The target was a PerC family transcriptional regulator: MSLVAEILEYIKTSPGSSAAAICDAFPQYPRPAVQRAAYRLYDAGYTTRSGEKNKFLYTFNESRIESDVKPLQETRHAKALITQAGELEQKGLYLRAATVWAEAFDASQSITEREQCLRRKRKCLTWGARAKSSERIYETSGRFVG

The starting design was an antibody Fv: VH: QVQLQESGPGLVKPSETLSLTCTVSGFSISNYAWHWVRQAPGKGLEWLGVINSGGNSNYNTPFTSRLTISVDTSKNQFSLKLSSVTAADTAVYYCARGEGGALDHWGQGTLVTVSS VL: EIVLTQSPDFQSVTPKEKVTITCRASQSVDNYLHWYQQKPDQSPKLLIKHASELQSGIPSRFSGSGSGTDFTLTINSLEAEDAATYYCQQGYYPHATFGQGTKLEIK

All structures and binding outcomes described here were predicted from modeled complexes, and none was measured.

The first mutant carried H:G100Y and H:G101D in CDR-H3 (H: and L: mark the antibody's heavy and light chains, target residues have no prefix, and each chain is numbered sequentially). Neither glycine had an assignable partner, because the starting design had no reliable placement on the target. The predicted result was a loss of binding. The mutant also failed to settle, perhaps because the loop needed glycine's flexibility, and the starting design remained the current lead.

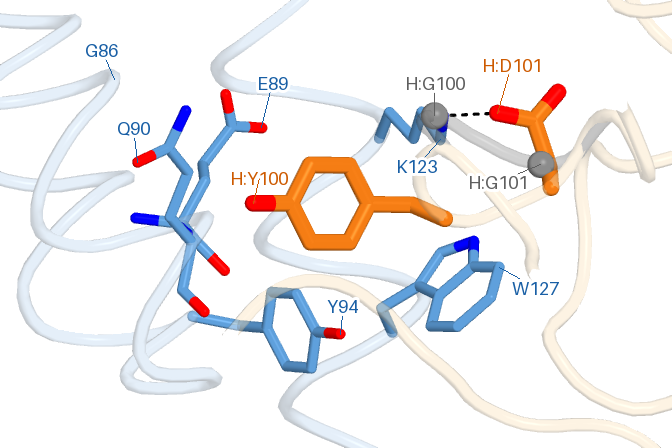
H:G100Y and H:G101D are shown with target E89, Q90, Y94, K123 and W127, with old side chains in gray, new ones in orange and target residues in blue. Dashes in these pictures mark polar contacts in a single prediction; the text follows the consensus of the predictions, so the two can differ.

H:A33F enlarged a CDR-H1 side chain, while L:Y92F removed a hydroxyl from CDR-L3. With both introduced, the model gave looser binding. No dependable contacts emerged to explain why.

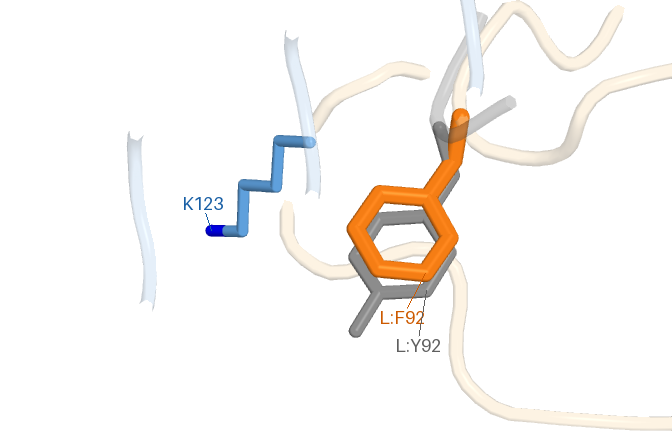
L:Y92F is shown with target K123.

The next mutant combined H:G100Y with L:Y92R and L:P94A, which added a positive charge to CDR-L3 and removed a rigid proline. Next to the current lead, it was predicted to bind worse. Its position was uncertain, so the loss could not be traced to any contact.

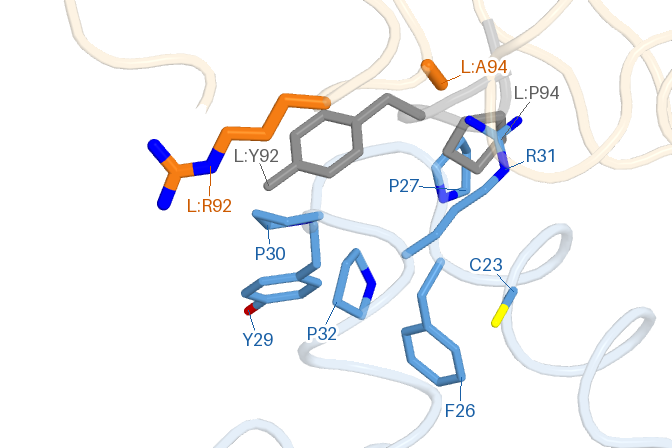
L:Y92R and L:P94A are shown with target P27, P30, R31 and P32.

H:N52W and H:N56Y replaced two small CDR-H2 amides with aromatic rings, alongside L:Y93F in CDR-L3. The binding prediction was a loss. The extra aromatic surface produced no well-defined interface.

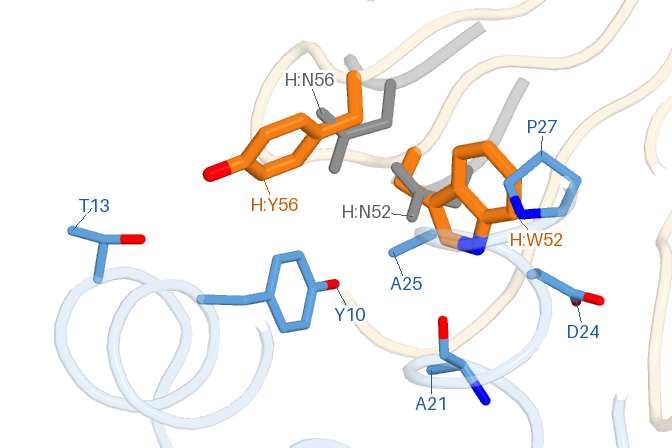
H:N52W and H:N56Y are shown with target Y10, D24, A25 and P27.

L:Y32R in CDR-L1 and L:G91K in CDR-L3 placed two positive charges on the light chain. Introducing them loosened the computed binding. The complex remained too uncertain to reveal a cause.

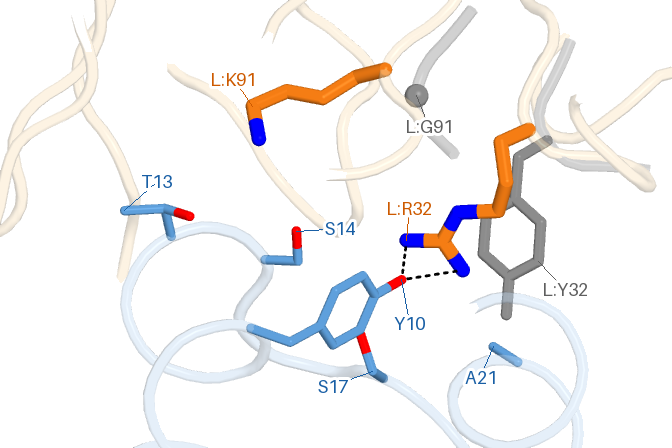
L:Y32R and L:G91K are shown with target Y10, T13, S14 and S17.

L:Y92N and L:P94R exchanged two CDR-L3 rings for an amide and a long basic side chain. Compared with the current lead, this mutant was expected to bind worse. Again, there were no trustworthy contacts to interpret.

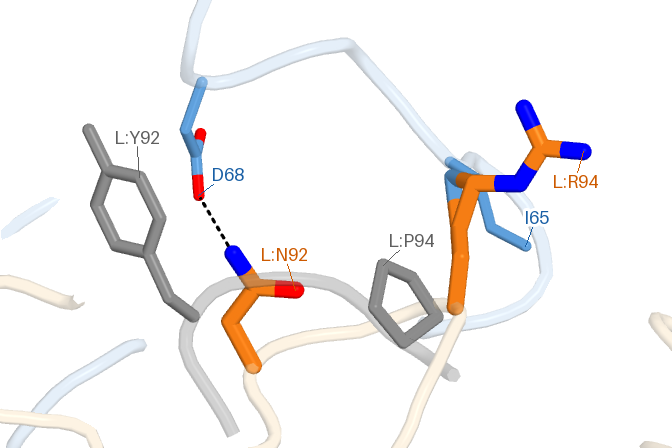
L:Y92N and L:P94R are shown with target I65 and D68.

L:D30M removed a negative charge from CDR-L1, and L:Y93W enlarged a CDR-L3 ring. The modeled outcome was a loss. The more hydrophobic loops found no definite site, and the starting design was still the current lead.

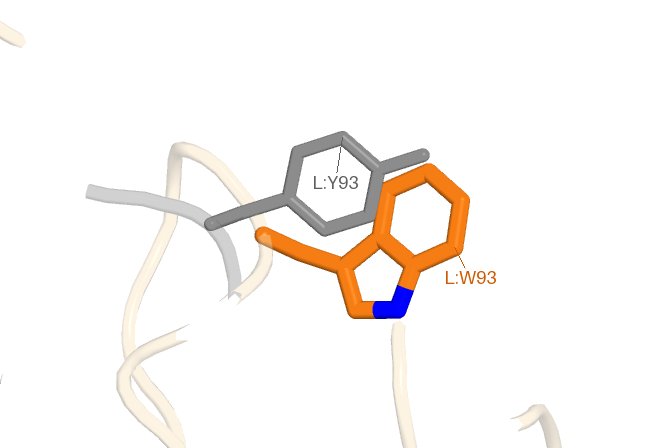
L:Y93W is shown with no target residue near enough to draw.

H:G54I and L:G91D gave side chains to two glycines without known partners, adding a branched hydrocarbon to CDR-H2 and a carboxylate to CDR-L3. With these mutations, predicted binding tightened, and the antibody took up a defined position. L:D91 formed a salt bridge with R31 on a target helix, while H:I54 only grazed Y10 and A25. The charge pair was the likelier anchor, consistent with the earlier loss involving L:G91K, although neither mutation was tested alone. Both were carried forward.

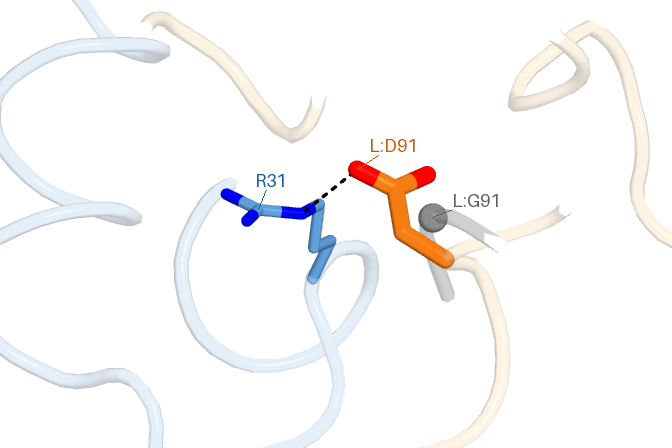
L:G91D is shown with target R31.

H:N52D and H:N56F altered two CDR-H2 asparagines. H:N52 had hydrogen-bonded to the backbone of D24 and A25 and rested against A25, while H:N56 had bonded to the A25 backbone and lain against loop residues P27 and Q28. Beside the current lead, the mutant was predicted to bind far worse, and it was dropped. It lost its defined placement, plausibly because neither new side chain could donate a hydrogen bond and the aspartate brought negative charge close to D24.

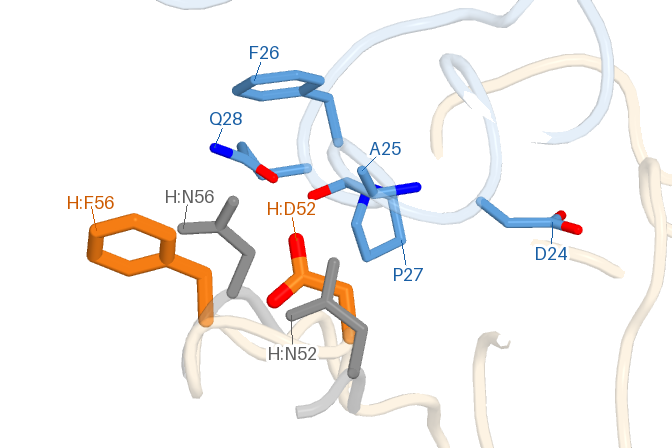
H:N52D and H:N56F are shown with target D24 through Q28.

H:N56V removed the same amide from beside A25, P27 and Q28, and L:P94S replaced a proline that had leaned on target P30. The computed verdict was a gain, making this mutant the current lead. H:V56 packed against A25, while L:S94 hydrogen-bonded to D24 and touched P27.

The antibody also shifted. H:I54 settled against Y10, L:Y92 met P30, and H:E99 formed a salt bridge with K55. In exchange, H:A33 left D24, H:V50 left P27, and H:N52 lost its bond to the D24 backbone. The benefit may therefore have come from the rearrangement as much as from either new side chain.

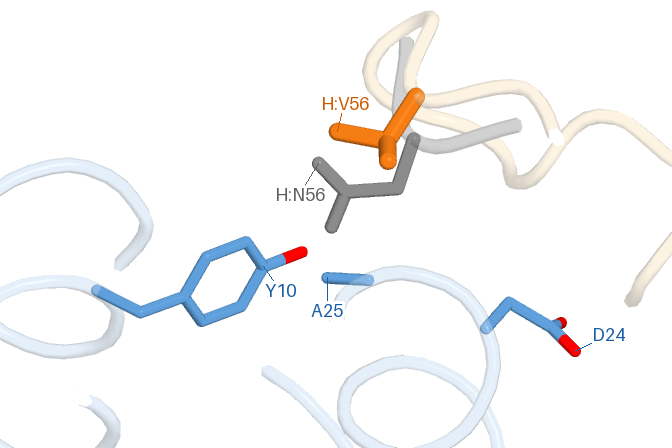
H:N56V is shown with target Y10, D24 and A25.

H:G100V was paired with L:Y32D. The glycine had brushed A20 and R31, and the tyrosine had covered R31 and P32 while hydrogen-bonding to Q35. Introducing the pair gave much looser predicted binding, so it was not kept. No reliable complex remained. Aspartate probably could not match the ring's reach along this helix, despite the positive charge nearby, and valine may have crowded CDR-H3.

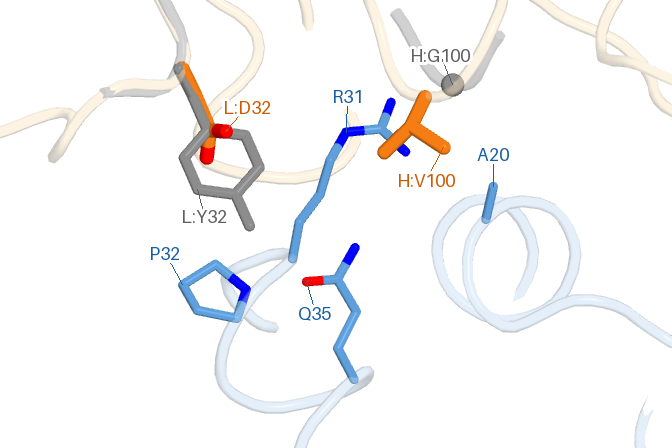
H:G100V and L:Y32D are shown with target A20, R31, P32 and Q35.

H:N52V and L:S94Y changed two small polar residues. In the current lead, H:N52 hydrogen-bonded to Y10 and the A21 backbone, and L:S94 engaged D24 and P27. Against that design, the mutant bound far worse in the model and was set aside. Its placement became uncertain, possibly because valine could not make the amide's bonds and tyrosine was too large for the serine's space.

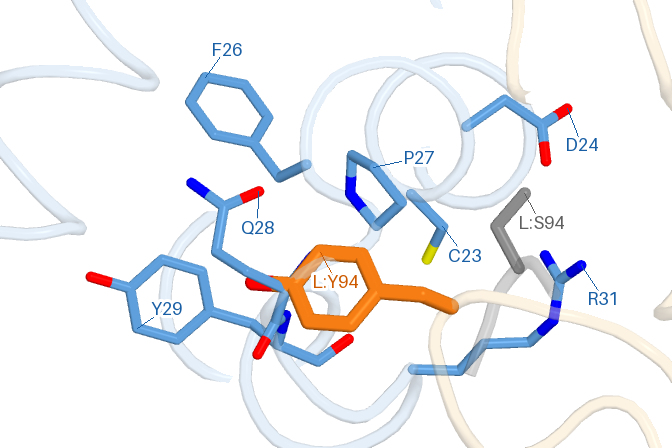
L:S94Y is shown with target D24, P27, Y29 and R31.

H:N52A was combined with the reversion H:V56N and with L:Q55E in CDR-L2. H:N52 had bonded to Y10 and A21, H:V56 had rested on A25, and L:Q55 had no persistent target contact. The prediction was a gain, and the mutant became the current lead. H:A52 fitted against A25 and P27, H:N56 recovered its A25 backbone bond and its contacts with P27 and Q28, and L:E55 still had no steady partner.

As the antibody shifted again, H:A33 returned to D24 and H:V50 to P27, and H:N58 traded packing against P27 for a bond to its backbone. The salt bridge from H:E99 to K55 was lost, as was the contact of L:Y32 with P32. A compact alanine may have let CDR-H2 sit closer, which would fit the losses with tryptophan, aspartate and valine there, but its contribution was never isolated.

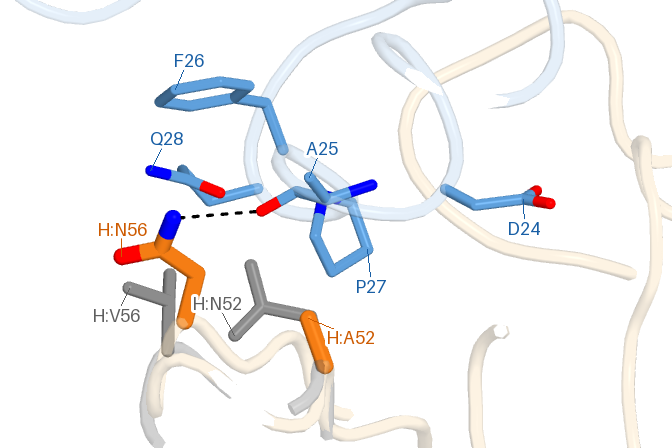
H:N52A and H:V56N are shown with target D24 through Q28.

H:V50Y, H:N56S and L:D91W came next. H:V50 had touched P27, H:N56 had engaged A25, P27 and Q28, and L:D91 had held R31 through a salt bridge and a backbone hydrogen bond. With all three introduced, modeled binding loosened sharply, and the current lead was retained. The mutant had no dependable position. Losing the charge pair was a likely cause, though tyrosine may also have crowded P27 and serine fallen short of A25.

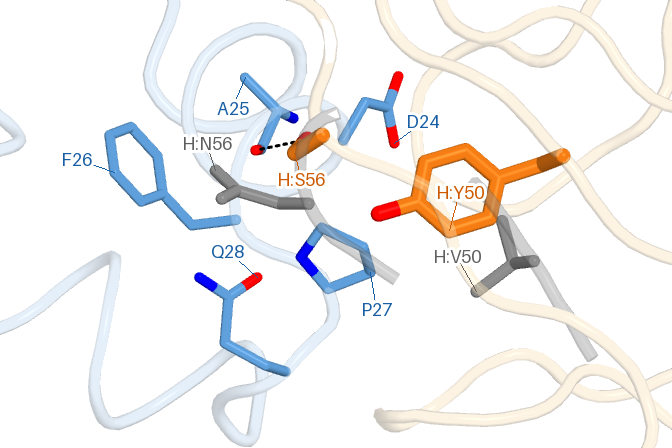
H:V50Y and H:N56S are shown with target D24 through Q28.

H:N56L, L:Y92E and L:Y93W altered the same asparagine and two CDR-L3 tyrosines. L:Y92 had packed against P32 and shared a backbone-to-backbone hydrogen bond with R31, whereas L:Y93 had only skimmed P30. Relative to the current lead, this mutant was predicted to bind far worse and was discarded. No clear interface survived, perhaps because leucine could not bond to A25 and glutamate made a poor partner for the nonpolar ring of P32.

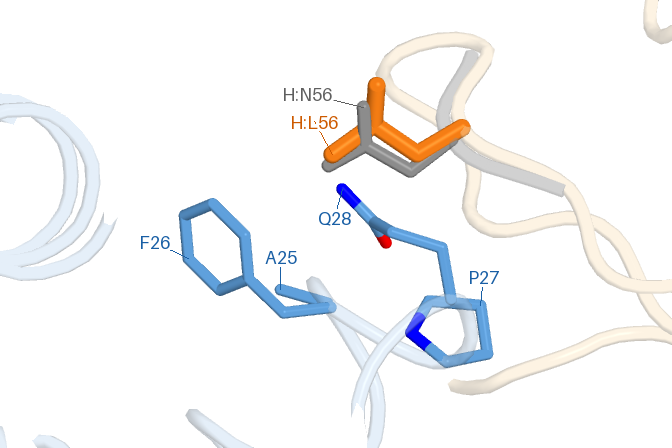
H:N56L is shown with target A25 through Q28.

The best design overall carried H:N52A, H:G54I, L:Q55E, L:G91D and L:P94S. It was predicted to bind far better than the start, with moderate confidence in its interface: VH: QVQLQESGPGLVKPSETLSLTCTVSGFSISNYAWHWVRQAPGKGLEWLGVIASIGNSNYNTPFTSRLTISVDTSKNQFSLKLSSVTAADTAVYYCARGEGGALDHWGQGTLVTVSS VL: EIVLTQSPDFQSVTPKEKVTITCRASQSVDNYLHWYQQKPDQSPKLLIKHASELESGIPSRFSGSGSGTDFTLTINSLEAEDAATYYCQQDYYSHATFGQGTKLEIK

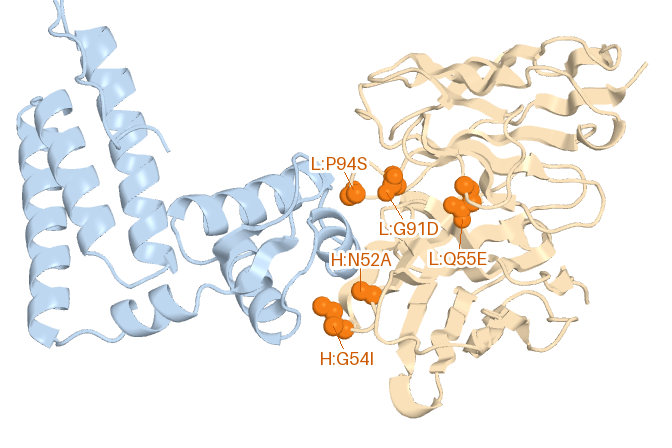
The final complex is shown with the target in pale blue, the antibody in pale orange and side chains that differ from the start as orange spheres.

The predictions favored a binder that gripped the target's D24 to Q35 stretch with both chains. On the light chain, this meant a carboxylate at L:91 for R31, with tyrosines at L:32 against R31 and Q35 and at L:92 against P32. Serine was the preferred residue at L:94, although it was not among the final contacts. On the heavy chain, the favored arrangement placed small H:A33 and H:G100 beside D24, and aliphatic H:V50, H:A52 and H:I54 across P27, A25 and Y10. Asparagines at H:56 and H:58 bonded to the backbone of A25 and P27, though valine at H:56 was accommodated in a shifted complex.

The predictions disfavored mutants with bulkier residues at H:33, H:50, H:52, H:100 or L:94, aromatic rings, leucine or serine at H:56, charges at L:32 or L:92, and lysine or tryptophan at L:91. Because every mutant combined mutations, each of these preferences remained an inference.